# Mutating a Nanobody Against a DUF3509 Protein

The starting design is a 121-residue nanobody that sits across a helix, a strand and nearby loops of its target, a DUF3509 domain-containing protein from Pseudomonadaceae. However plausible they look, all structures and binding effects here are computed, not measured.

Target sequence: MTTPITRNTAMRLASEAFVPYGCKVRSHEADDSFSLTVHDLQGQVVLSIENIQSTQYANPLRLAGVIGQARADLQRQGRNLDPWAMPFIPDPEVLPEAPPVY

Starting nanobody: QVQLVESGGGLVQAGGSLRLSCAASGFTFGIIRRYWYRQAPGKEREWVAAITGGRGTTRYADSVKGRFTISRDNAKNTVYLQMNSLKPEDTAVYYCNVLAFDASGDIDHYWGQGTQVTVSA

Co-folded model of the target and the binder:
């Protein structure tokens, strides 16, 4: 892939990686980073990753590594997650690149 | 702004069926995932079902597998919960919940107000 993953695309991909658990993903525009919390089905936070920067999310292999480590951490807690793999990206996903500012 | 409007709750005899609906509006960049939760009096809120935005993969709590079906109509931006073979234990307020982008570009959960389902013996 020659096109870097945008912050919003990375946030969407991360939000889809922890099914069936819920999540909250917050952008930090000042330093082009985002943070992720995962919560169980009762609403308790079970994982937090802060300060995911463009050096980590713009490359699909690095983003897959960040997400994979988070999934492994949850699995060590005994949490069951649906199977997940980084999507095949011949082009960017159909997800909008633009923020929802229209 | 964003709005979730639930409907379809009511009183039904054990063994009966109900279909809940949750219509969503104001979610500019779409909804990522949709959930149904329920809360019986004196109990913690519990997850019931989920459907993803992509391929429509469904998940169910063990207590409702085989009896409940979550589905969606993307043209109407509506999620449904078909509840069959209802039991008194299914009596609860049922809540719609969606994971979606907010106005700032963050991703968060939004809750409906809930609809009462009462199953008589």
């Amino acid at each position: 892939m020659t096109t870097p993953i945008t912050r919003n695309t990375a946030m969407r991909l991360a939000s889809e990686a922890f099914v069936p658990y819920g999540c909250k993903v917050r952008s930090h525009e000042a330093d082009d980073s985002f943070s992720l919390t995962v919560h169980d089905l009762q609403g308790q936070v079970v994982l937090s990753i802060e300060n995911i920067q463009s050096t980590q999310y713009a490359n699909p292999l690095r983003l897959a590594g960040v997400i994979g480590q988070a999934r492994a951490d949850l699995q060590r807690q005994g949490r069951n997650l649906d199977p997940w793999a980084m999507p095949f990206i011949p082009d960017p996903e159909v997800l909008p690149e633009a923020p929802p500012v229209y | 702004q964003v709005q979730l409007v639930e409907s379809g709750g009511g009183l039904v005899q054990a063994g009966g069926s109900l279909r809940l609906s949750c219509a969503a509006s104001g979610f500019t960049f779409g909804i990522i995932r949709r959930y149904w939760y329920r809360q019986a009096p004196g109990k913690e809120r519990e997850w019931v079902a989920a459907i993803t935005g992509g391929r429509g993969t469904t998940r169910y709590a063990d207590s409702v597998k085989g009896r409940f079906t979550i589905s969606r109509d993307n043209a109407k931006n509506t999620v449904y919960l078909q509840m069959n073979s209802l039991k008194p234990e299914d009596t609860a307020v049922y809540y719609c919940n969606v994971l979606a982008f907010d106005a700032s570009g963050d991703i968060d959960h939004y809750w409906g107000q809930g609809t009462q389902v009462t199953v008589s013996a």

Numbering runs sequentially along each chain, without an antibody scheme. In the binder's third binding loop, CDR3, residues D106 to H109 lie along the target strand from G22 to S27. CDR1 meets the target helix at R12 and S15, R59 in CDR2 pairs with target D82, and framework W47 rests against target L41.

## 1. H109E

In CDR3, H109 lies against target G22 and hydrogen-bonds to the backbone of target C23. With glutamate here, computed binding goes up, and the mutant becomes the running best.

E109 keeps the backbone bond and adds a hydrogen bond to target H39, which may explain the gain. The binder also shifts, picking up contacts with target N8, E16 and P20, while R33 loses its bond to the target S15 backbone and D108 its packing against target K24.

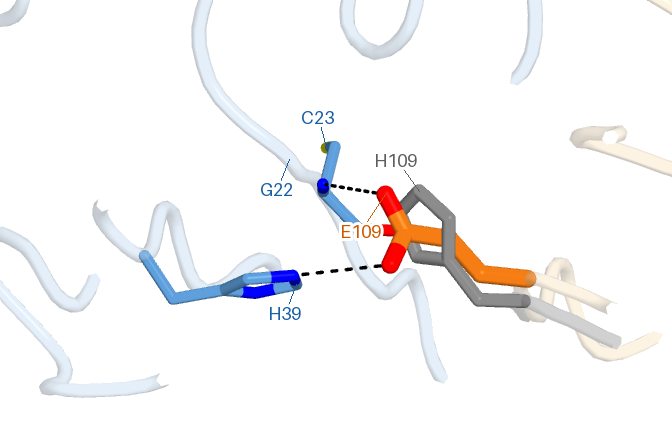
H109E, with the old side chain in gray, the new one in orange, and target G22, C23 and H39 in blue. Only one of the repeated predictions is pictured each time, with dashes for its possible hydrogen bonds; some don't hold up in repeat predictions, and the text doesn't count them.

## 2. R33G

R33 in CDR1 now only grazes target Y21, G22 and C23. Replacing it with glycine sends computed binding sharply down.

No reliable pose emerges. Such faint contacts hardly explain the loss, so the likelier cause is that glycine loosens the loop or leaves a gap.

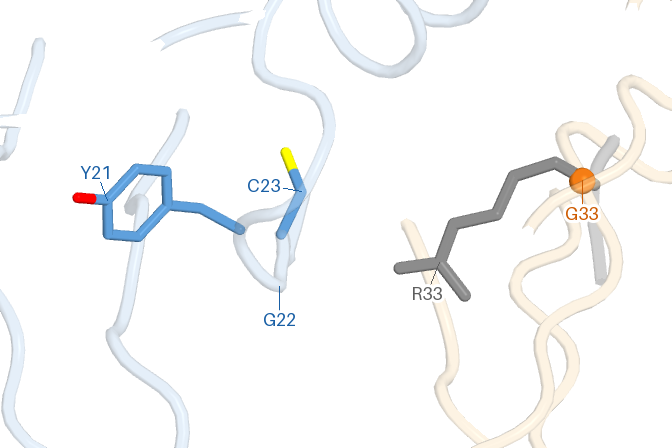
R33G overlaid on the earlier pose, beside target Y21, G22 and C23.

## 3. L99Q

At the base of CDR3, L99 rests against target S15. The modelled interface deteriorates badly with glutamine.

The mutant cannot be placed with confidence. An enclosed amide needs hydrogen-bond partners to replace the water it sheds, and in this sequence it may not reach them.

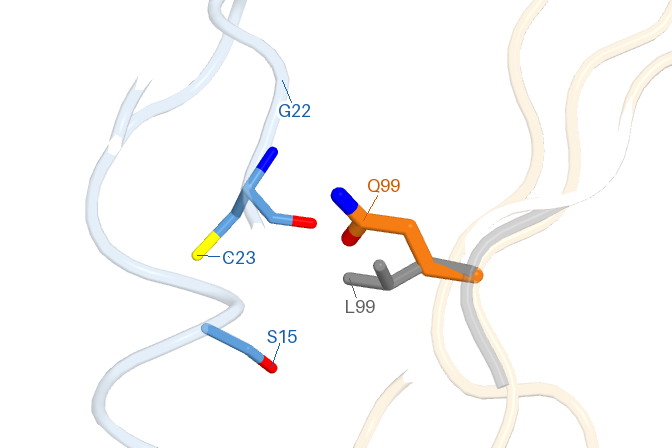
L99Q overlaid on the earlier pose, with target S15, G22 and C23.

## 4. I107L

Binder I107 nestles among target M11, S15 and V25, and its backbone bonds to that of V25. Leucine is merely an isomer, yet computed binding goes down steeply.

L107 retains M11, V25 and the backbone bond but loses S15, and binder I32 parts from target E16. The site seems to suit isoleucine's branch near the backbone, which also favors a strand conformation.

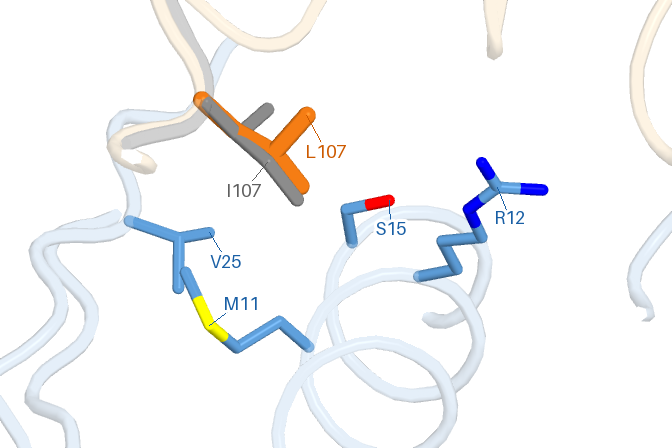
I107L among target M11, R12, S15 and V25.

## 5. L99Q+D106N+E109H

Binder L99 touches target S15, D106 lies against target R26 and bonds to the S27 backbone, and E109 bonds to target H39 and the C23 backbone. Together, the mutations make the modelled interface deteriorate severely.

There is no dependable pose to inspect. Removing a negative charge beside target R26 could hurt, but the effect of D106N cannot be separated from the others.

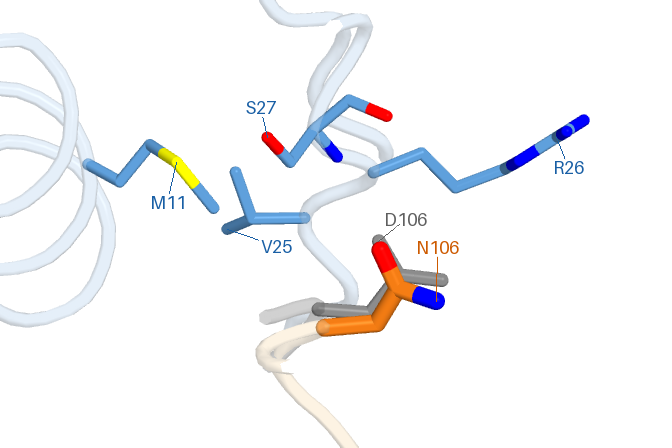
D106N overlaid on the earlier pose, near target M11, V25, R26 and S27.

## 6. R59I

R59 in CDR2 leans on target D82 and forms a salt bridge with it. Computed binding goes far down with isoleucine.

I59 finds no lasting partner, and the binder shifts. Y35 loses its contacts with target P20 and Y21, and E109 its bond to target C23. The salt bridge probably helps orient the whole nanobody.

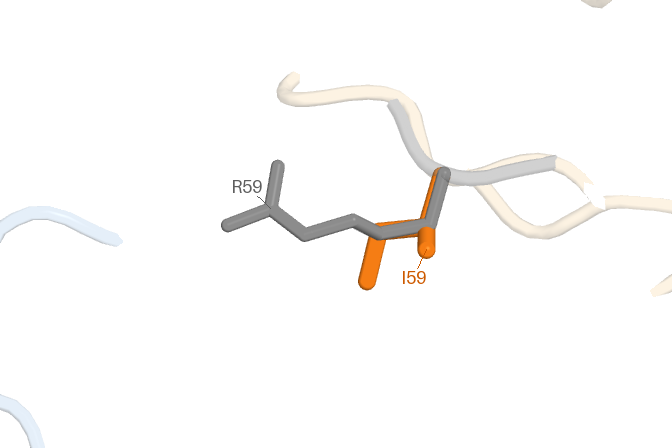
R59I, with the old binder overlaid on the new pose and no target residue close enough to draw.

## 7. R33I

Binder R33 carries a long, charged side chain that just brushes target Y21, G22 and C23. With isoleucine the modelled interface improves, and R33I joins H109E in the running best.

I33 packs against target E16, and framework Y37 gains a hydrogen bond to the target P20 backbone. A compact branched residue plausibly fits the helix better than arginine while supplying the bulk and stiffness that glycine lacks.

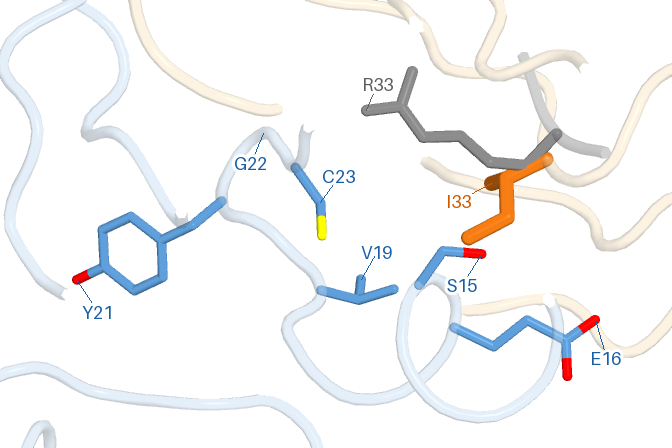
R33I with target S15, E16, V19, Y21, G22 and C23.

## 8. I32Y

Next along CDR1, I32 sits against R12 and E16 of the target helix. Tyrosine brings a large drop in computed binding.

No convincing pose is found. Isoleucine probably fits closely against the carbon stems of these charged residues, leaving too little room for a ring.

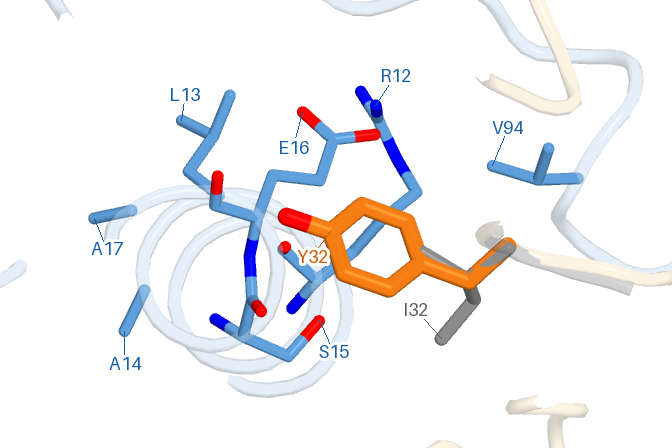
I32Y overlaid on the earlier pose, with target R12 through A17 and V94.

## 9. Y35W

Binder Y35 contacts target V19 in the running best. The modelled interface deteriorates when it becomes tryptophan, so tyrosine stays.

W35 lies against target G22 instead. The larger ring appears to trade a hydrophobic valine for a glycine that offers little surface to bury.

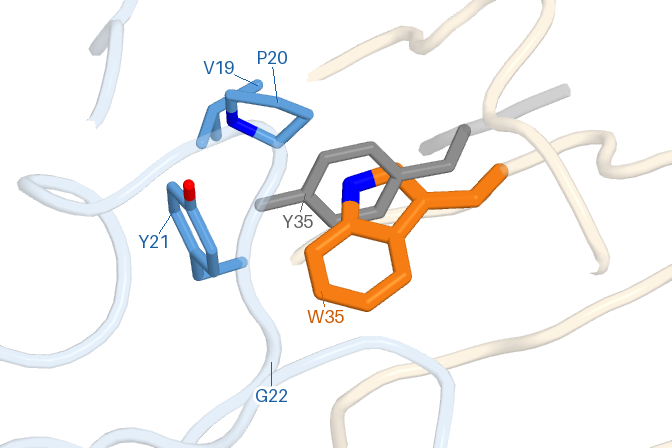
Y35W beside target V19, P20, Y21 and G22.

## 10. I31R

I31 in CDR1 makes only glancing contact with target V94. On its change to arginine, computed binding goes down heavily.

The mutant has no trustworthy pose, and the old contact does not explain why. Repulsion from nearby target R12 is one possibility, and an altered loop shape is another.

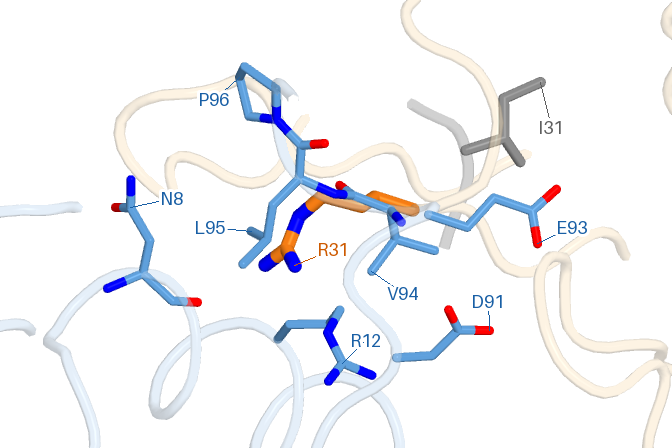
I31R overlaid on the earlier pose, with target residues including N8, R12, E93 and V94.

## 11. G54D+L99Q+E109H

G54 in CDR2 skims target D91, E93 and V94. Binder L99 touches target S15, while E109 packs against target G22 and H39 and bonds to H39 and the C23 backbone. Computed binding goes up, and all three mutations are carried forward, restoring the original histidine at 109.

D54 forms a salt bridge with target R12. Q99 hydrogen-bonds to the backbones of target S15 and C23 and to the S15 side chain, and H109 keeps the G22 contact and C23 bond. Glutamine thus seems acceptable once its amide has partners. No single mutation can take the credit: mutant 5 also has Q99 and H109, but carries D106N and lacks both R33I and G54D.

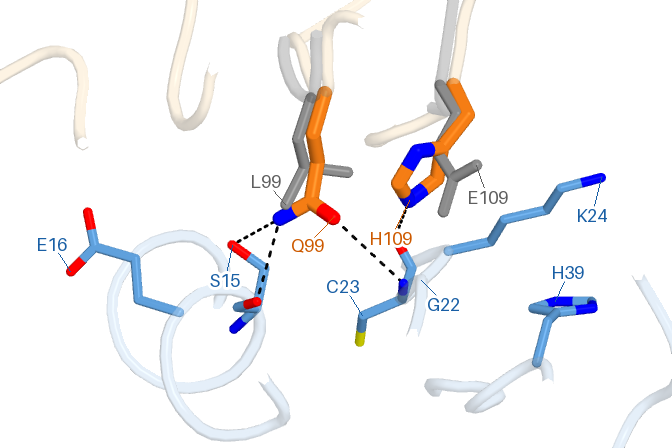
E109H and L99Q with target S15, E16, G22, C23, K24 and H39.

## 12. D108V

D108 in CDR3 lies alongside target K24 in a salt bridge. With valine, the modelled interface deteriorates greatly.

The binder's placement becomes uncertain. Valine suits strands but cannot balance lysine's charge, which suggests that the ion pair is what matters here.

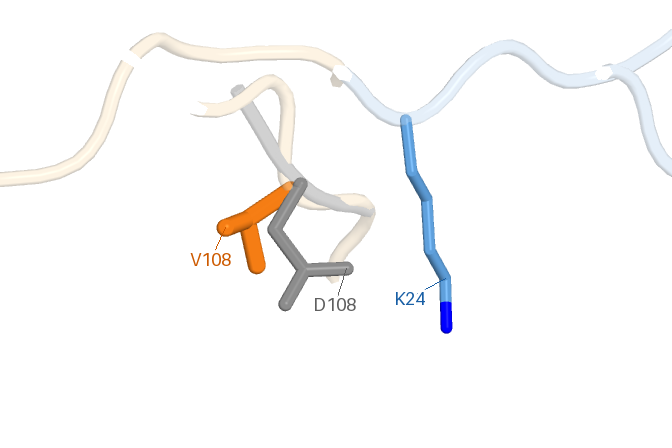
D108V overlaid on the earlier pose, next to target K24.

## 13. F101V

The ring of binder F101 rests on target N8 and R12. Trimming it to valine improves the modelled interface and gives a new running best.

V101 has no persistent target contact, and binder Q99 loses its bond to the side chain of target S15, so the contacts do not account for the gain. A smaller, branched residue might steady CDR3 or relieve crowding near the helix.

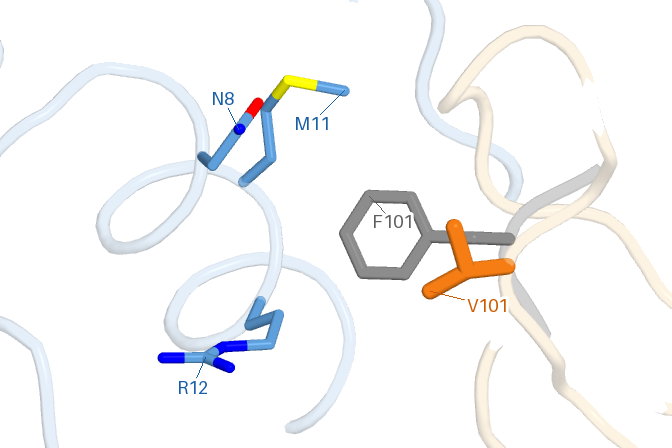
F101V near target N8, M11 and R12.

## 14. S104T

S104 in CDR3 scarcely reaches target S27. Computed binding is about unchanged with threonine, and the running best keeps serine.

T104 touches S27 just as lightly, so its extra methyl group presumably finds little to pack against.

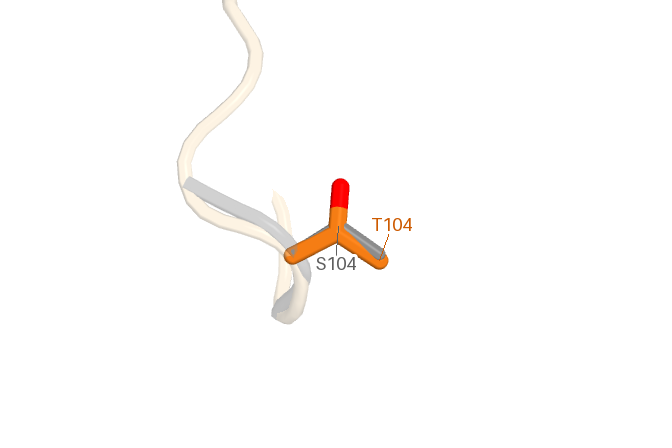
S104T, with no target residue close enough to draw.

## 15. R55S

R55 in CDR2 packs against target E97 and forms a salt bridge with it. The modelled interface fares about the same with serine, and the mutation is not kept.

S55 makes no stable contact. The lost pair may be worth little because fixing a flexible arginine against a target loop costs about as much as the attraction returns.

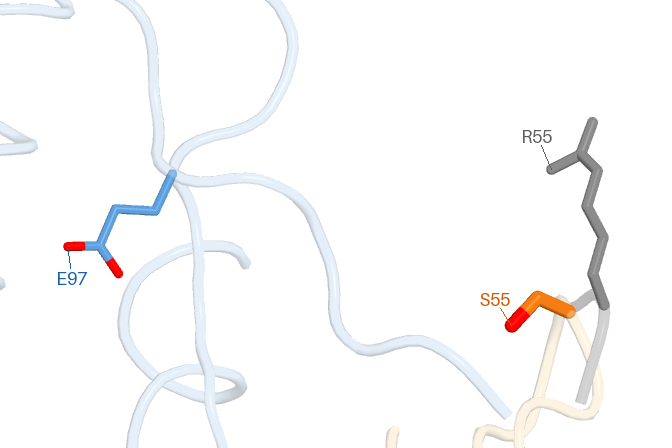
R55S beside target E97.

## 16. H109D

Binder H109 covers target G22 and C23 and bonds to the C23 backbone. Aspartate drives computed binding far down.

D109 gains a salt bridge to target K24 and a hydrogen bond to target H39, and binder Y35 gains contact with target V19 and P20. However, the C23 bond disappears, as does the packing of Q99 on target S15 and D108 on K24. Aspartate is probably too short for the backbone bond that histidine and glutamate both make, and it may compete with D108 for the lysine.

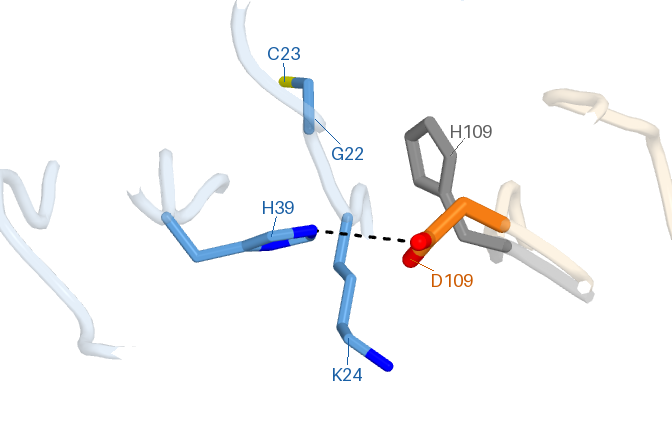
H109D with target G22, C23, K24 and H39.

## 17. I32K

Binder I32 still lies against target R12 and E16. When lysine takes its place, the modelled interface deteriorates sharply.

K32 touches R12, bringing two positive charges together, and the pose shifts. Repulsion is the likely cause. Taken with I32Y, this points to a site for a compact, uncharged side chain.

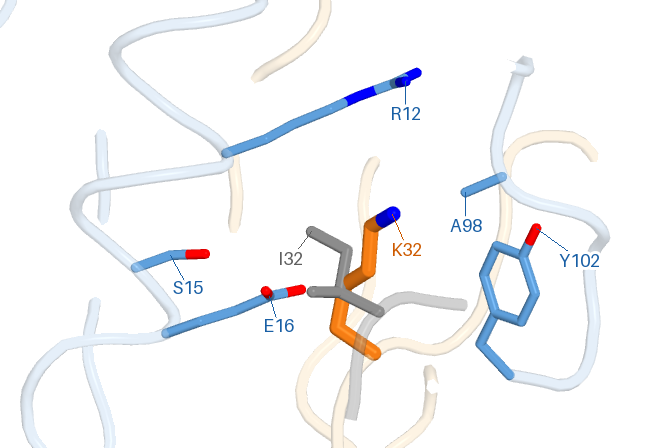
I32K with target R12, S15, E16, A98 and Y102.

## The resulting design

The overall best is mutant 13, which differs from the start by R33I+G54D+L99Q+F101V. Its computed binding is far above that of the starting design, and its interface is predicted with confidence.

Final nanobody: QVQLVESGGGLVQAGGSLRLSCAASGFTFGIIIRYWYRQAPGKEREWVAAITGDRGTTRYADSVKGRFTISRDNAKNTVYLQMNSLKPEDTAVYYCNVQAVDASGDIDHYWGQGTQVTVSA

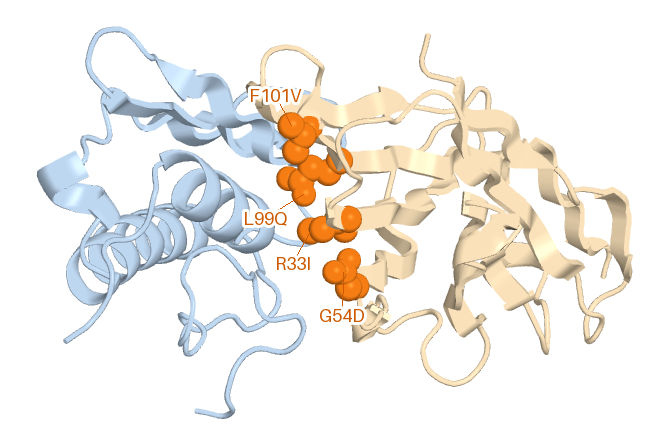
The whole final complex, with the target in pale blue, the binder in pale orange and the side chains that differ from the start as orange spheres.

## What this target wants from a binder

Along the target strand, the predictions favor a closely fitted CDR3: isoleucine at 107 against target M11, S15 and V25, aspartate at 108 opposite target K24, and a residue at 109 that reaches the target C23 backbone. D106 contacts target R26 and S27, though it is never mutated alone. Glutamine at 99 is favored only in a setting where it finds hydrogen bonds, and valine is preferred to phenylalanine at 101.

Against the target helix, the predictions favor compact hydrophobic residues at binder positions 32 and 33, with D54 a possible help opposite target R12. Among the target loops, D82 calls for arginine at binder position 59, whereas the pairing of R55 with target E97 appears dispensable. Framework Y37, E44, R45 and W47 complete the modelled interface around target P20, L41 and Q42, but remain untested.

The predictions disfavor arginine at binder position 31, a ring or positive charge at 32, glycine at 33, tryptophan at 35, leucine at 107 and aspartate at 109, as well as giving up the salt bridge at either 59 or 108.